Client: The target is a DUF3108 domain-containing protein from Bacteroidota: MNYLLLALCLGSFTCCQAQLVPSRQAYETKWAKPETGAMTWYVLRDTAAFELGSVTSQVVDSKDQLTLITTVTLKGMKGTWVDSSICAKATLKPIRHVSYNGQRDMVLDFDRVVTGFYTDKRLGKTTRISDTTRAAYFDSNIYPLLIRWLPLKEGFTQKLAIYDYNPSAKTGVITASVNEVSSSTYTSRKAGTRAVWLVDVTDEISNGKSRYFIDKADRKLWKQTIEAGGRSMMMVAVE

The starting minibinder is: DLSNEPREAFAEVDGDYDVEVDVEDDTVYVTIDGEEFEFDDDDPDPHTITHDGKTLWVIVVSVIAGGLLIVKVIIKDLN

Modelled complex:
């Protein structure tokens, strides 16, 4: 065997990246406490910000489960969007994700097979979901919360395995990636200057880029900027 | 290239106008008190229109979130 073949084999092994999946070591449990918060959601256009609406989130803690309930109200539209995601507290293994809005309803039950349905309300069409996966994953809806609970430090990186259902795009296990973590500040009107982690994230849901401003002391999300599909958004914590 | 995404379309109106918004393909249809106007959903510039002798400023913004194309029309009365 010559050295050229050995060099190629070694080079191949250095390109592998491990993905985080549900486990007892997936997150720092000290951060996972019941909470309620609200953020204002903006579309950014050049230098202007246009209010879309608000996002209210609630983390409910039970004996063995965590539930994330997210409610979105769009300014100028009646009605609300509601997502509810249930996962195992010990590992964040997904159990159930329910998503309702005026355009479609979706239910995902996570077991050995992902089952449920997706109802397109404008078309009046319901698609039954039955997706056999062999990989472990988080619910895609949980991953922004999970990022707040990671062992963040300067230069931290991590790929996350997430399950997403989209009848018009990728369905199944895809990736969200923490690409960079650095230190900065955020000026809160009520709490003053806060030390934050800046967490740069990409995901395969939208092929978008996000920056999270996460409080170093309590892991509150102060702000998130999002760029996807040639469009810019931000969410800012309501004080 | 977003014609297959489910869509939420709505308006925020400064003024006493009945406004309906609909999106078909890449075109945003805005009906103001029964008069229909058309806009592209990816045109970044504000639009000036005349309705019932009044000058209105129309801003169309859109985003993709949660597998949906969200289209918001902002209407401001400039009179």

Consultant: All structures and binding effects here are computed predictions, not measurements.

Client: What does the binder mutation N4D do in the first round?

Consultant: Predicted affinity is essentially unchanged, so the starting design remains the current lead. This loop residue hydrogen-bonds to target S168 through its backbone, which aspartate also does.

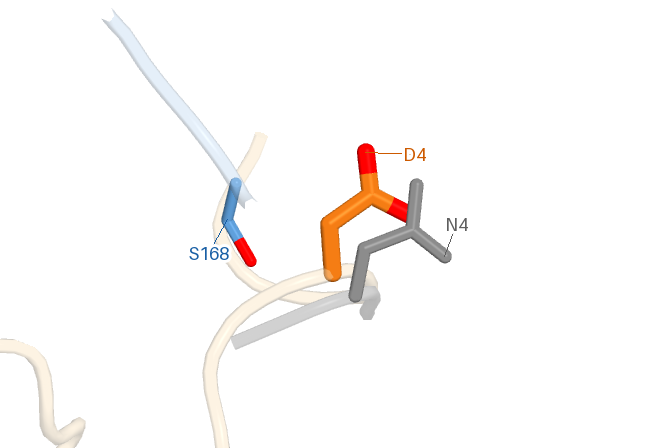
N4D beside target S168, with the old side chain gray, the new one orange and the target blue. Each close-up shows one of several predicted models, with close polar atoms joined by dashes; the description keeps to bonds found in a majority of the models.

Client: And I70T, in strand 7?

Consultant: Predicted affinity decreases sharply. I70 rests against target W41 and W81, whereas the threonine variant has no reliable bound arrangement. A smaller, polar side chain probably suits these aromatic rings poorly.

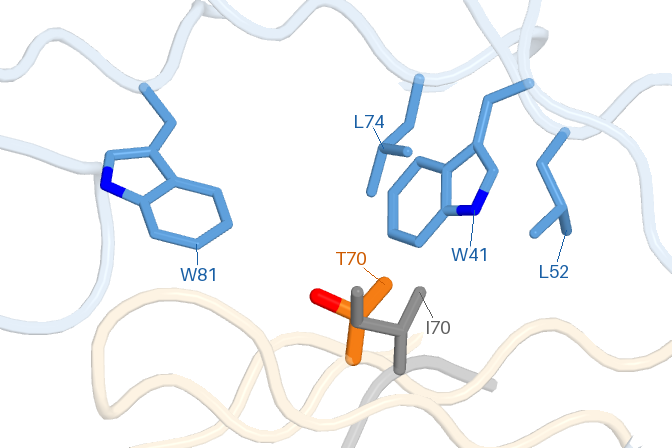
I70T with target W41, L52, L74 and W81.

Client: What about E5R?

Consultant: The calculation is indifferent, and E5 stays. Either loop residue only grazes target N166 and S168, with arginine also brushing I205 and S206, so charge seems to matter little here.

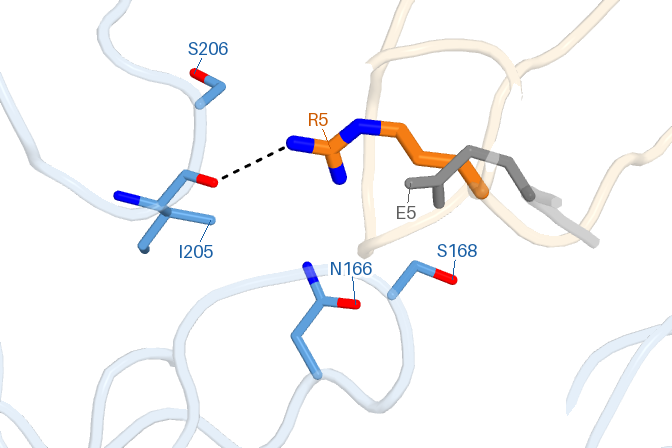
E5R with target N166, S168, I205 and S206.

Client: How does G67D fare?

Consultant: It is expected to enhance affinity and joins the current lead. The loop glycine hardly reaches target N166, while aspartate forms a salt bridge with target R104 and lies against Y118, hydrogen-bonding to it. A carboxylate plausibly complements this pairing of positive charge and hydroxyl. Binder P6 also gains contact with target R104, and binder A65 with target W81.

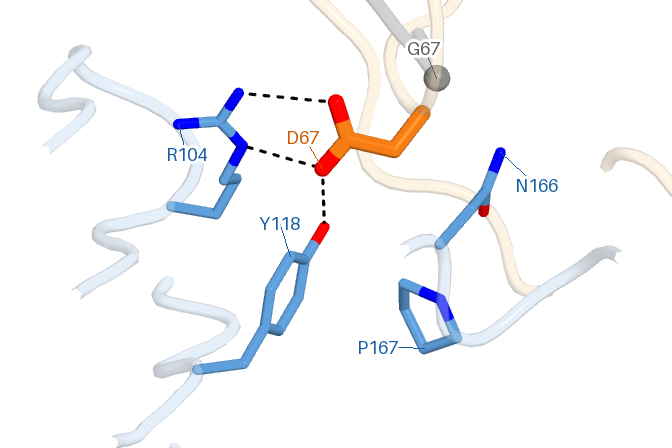
G67D with target R104, Y118, N166 and P167.

Client: What happens with V63M and K72Q together?

Consultant: The pair is strongly disfavored by the calculation. In strand 6, methionine keeps target W41 and M233 but trades V43 and R231 for L52. In strand 7, glutamine loses lysine's hydrogen bonds to the backbone of target E51 and K75. Altered packing, lost bonds or both could be responsible.

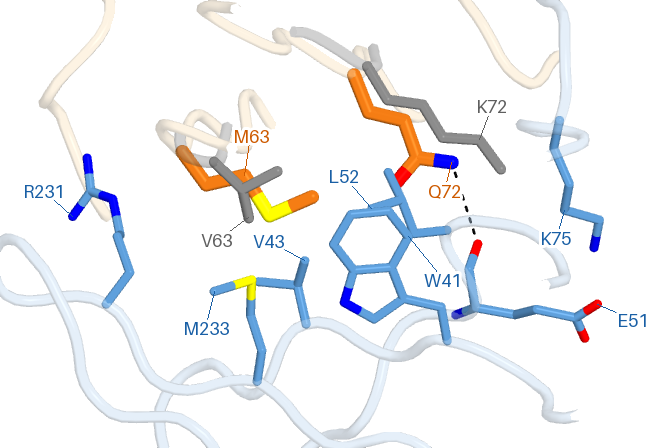
V63M and K72Q with target W41, V43, E51, L52, K75, R231 and M233.

Client: And E8I, in strand 1?

Consultant: Predicted affinity increases, and the mutation is kept. Isoleucine gives up a hydrogen bond to target Q103, but still touches Q103 and M77 and adds L74. Nonpolar contact with this leucine and methionine patch apparently outweighs the lost bond.

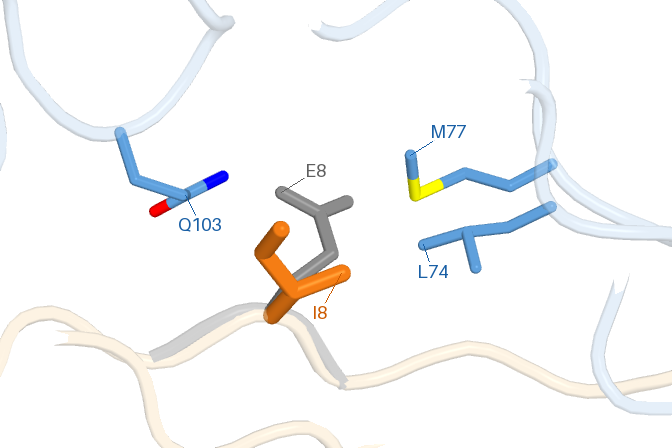
E8I with target L74, M77 and Q103.

Client: What about N4G with I70V?

Consultant: Predicted affinity holds about level, so neither is adopted. Binder position 4 only skims target S168 before and after. Valine loosens isoleucine's packing against target W41 and L52 to light contact with W41 and W81. Since similarly sized threonine fares badly, staying nonpolar seems more important here than length.

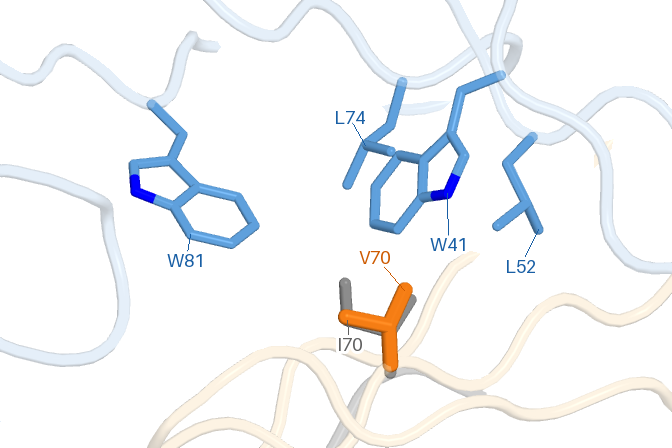
I70V with target W41, L52, L74 and W81.

Client: What does F10E do?

Consultant: It is expected to reduce affinity greatly. The strand 1 phenylalanine covers target L74, K75, G76 and M77, while glutamate retains only M77. The likely cost is replacing a broad nonpolar face with a charge that prefers water.

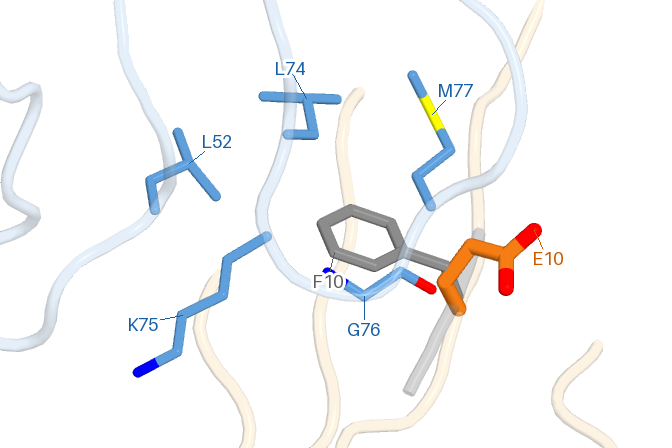
F10E with target L52, L74, K75, G76 and M77.

Client: How about E5Y with R7N?

Consultant: There is no appreciable predicted change, and the current lead stands. Tyrosine settles against target S168, and asparagine in strand 1 removes a positive charge near target R122. However, binder P6 loses contact with target R104 and Y118, perhaps offsetting those gains.

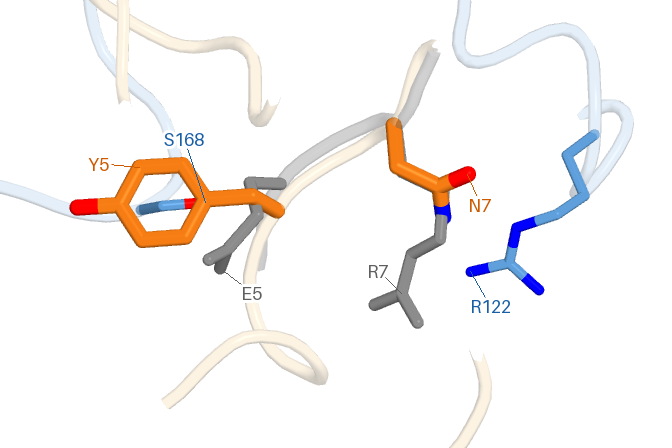
E5Y and R7N with target R122 and S168.

Client: And V61W, in strand 6?

Consultant: Predicted affinity decreases steeply. Valine fits against target V43, R45 and F50, and tryptophan loses F50. Binder V63 and A65 also lose target V43 and W41, respectively, and binder D43 loses its backbone hydrogen bond to target R45. The bulky ring may push the strand out of place.

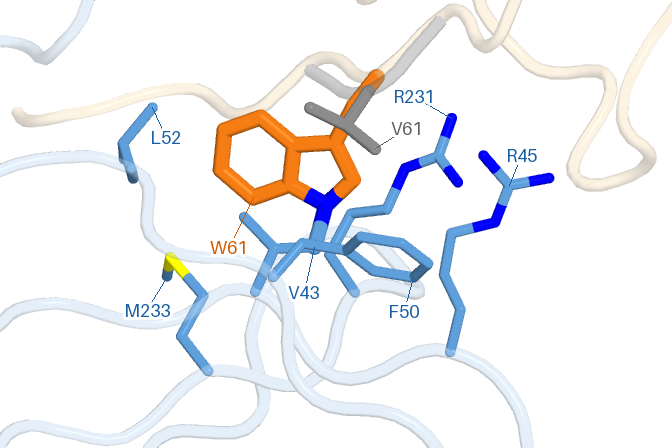
V61W with target V43, R45, F50 and their neighbors.

Client: What about V63Y, on the same strand?

Consultant: The calculation heavily disfavors it. Tyrosine keeps target M233 and reaches W41 and I226, but leaves V43, while binder A65 loses target W41. This suggests a site for a compact side chain, consistent with the round containing V63M.

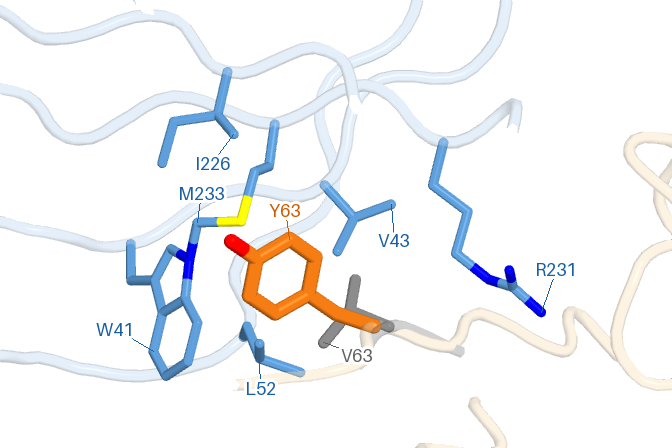
V63Y with target W41, V43, I226, M233 and their neighbors.

Client: What if E5Y is paired with R7T?

Consultant: This pair is favored by the calculation, and both enter the current lead. Tyrosine again meets target S168, and threonine, just brushing target Q103, removes the like charge near target R122. Unlike in the asparagine version, binder P6 keeps target R104 and binder P44 gains target R45. The difference points to threonine over asparagine, perhaps acting indirectly, but tyrosine's own contribution is unresolved.

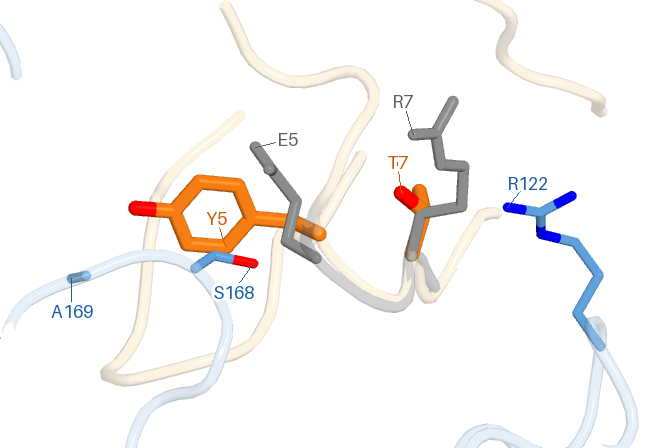
E5Y and R7T with target R122, S168 and A169.

Client: How do D41I and I59L fare?

Consultant: Together they are expected to enhance affinity, and both are carried forward. Binder loop position 41 goes from faint contact with target R45 and R231 to no lasting contact, while neighboring D42 gains a salt bridge to R231. In strand 6, leucine meets target F50 as isoleucine does. The new bridge may help, but some packing is lost elsewhere, and neither mutation can be credited alone.

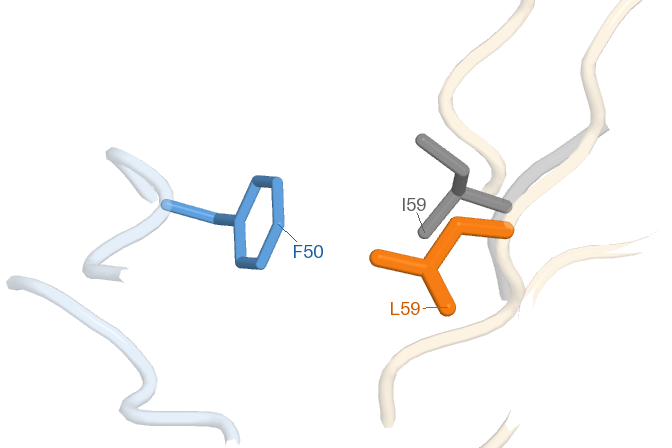
I59L with target F50.

Client: And I8Y with S62R?

Consultant: Predicted affinity stays about the same, so the current lead is retained. Tyrosine keeps isoleucine's partners, adds target N101 and hydrogen-bonds to the backbone of G102. In strand 6, arginine replaces serine's hydrogen bonds to target R231 with a nearby like charge. A gain and a loss may cancel.

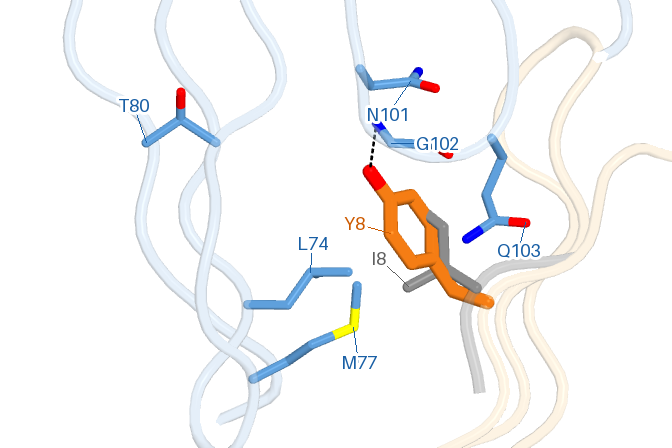
I8Y with target L74, M77, T80, N101, G102 and Q103.

Client: What does I70V do alone?

Consultant: It is roughly neutral in the calculation, and I70 stays. Firm contact with target W41 gives way to glancing contact with W41, L74 and W81, again suggesting that a slightly shorter nonpolar residue is tolerated.

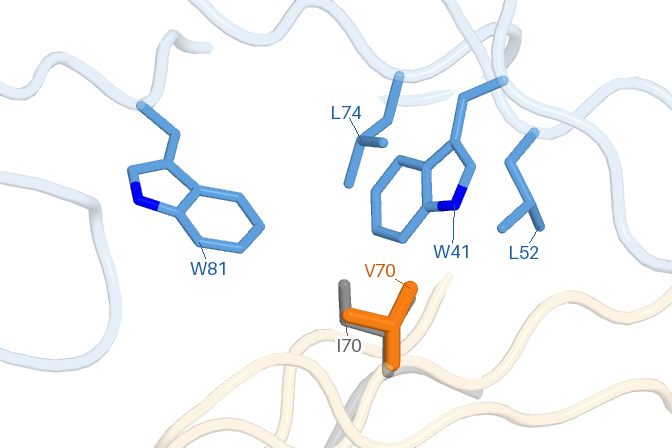
I70V with target W41, L52, L74 and W81.

Client: Which design is best overall?

Consultant: The one carrying E5Y, R7T, E8I, D41I, I59L and G67D. It is strongly favored over the start, and its interface is modelled with confidence: DLSNYPTIAFAEVDGDYDVEVDVEDDTVYVTIDGEEFEFDIDDPDPHTITHDGKTLWVLVVSVIAGDLLIVKVIIKDLN

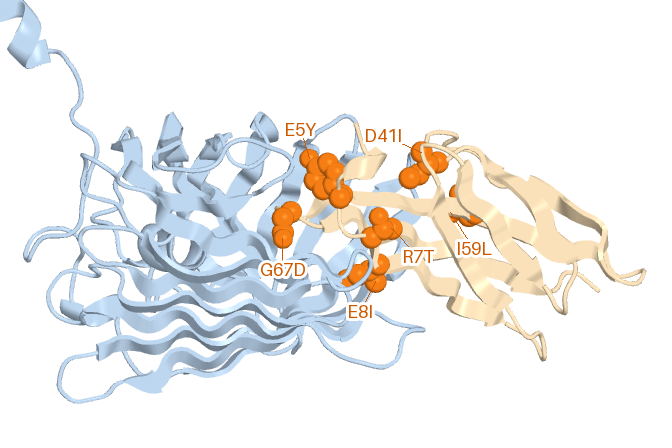
The whole final complex, with the target pale blue, the binder pale orange and side chains that differ from the start as orange spheres.

Client: What does this target want from a binder?

Consultant: The predictions favor a closely fitted nonpolar core. Binder I8 and aromatic F10 cover the patch around target L74 and M77. Compact V61 and V63 serve target V43, W41 and M233, binder A65, L68 and I70 meet the target's W41 and W81 pair, and binder L59 and I74 lie against target F50. Isoleucine or valine suits position 70.

Around that core, they favor matched polar groups: binder D67 for target R104 and Y118, binder D42 and S62 for target R231, and binder K72 for the target backbone at E51 and K75. Alongside Y5, threonine is preferred to asparagine at binder position 7.

They argue against large aromatics at binder positions 61 and 63, an acid at 10, a small polar residue at 70, and combining V63M with K72Q.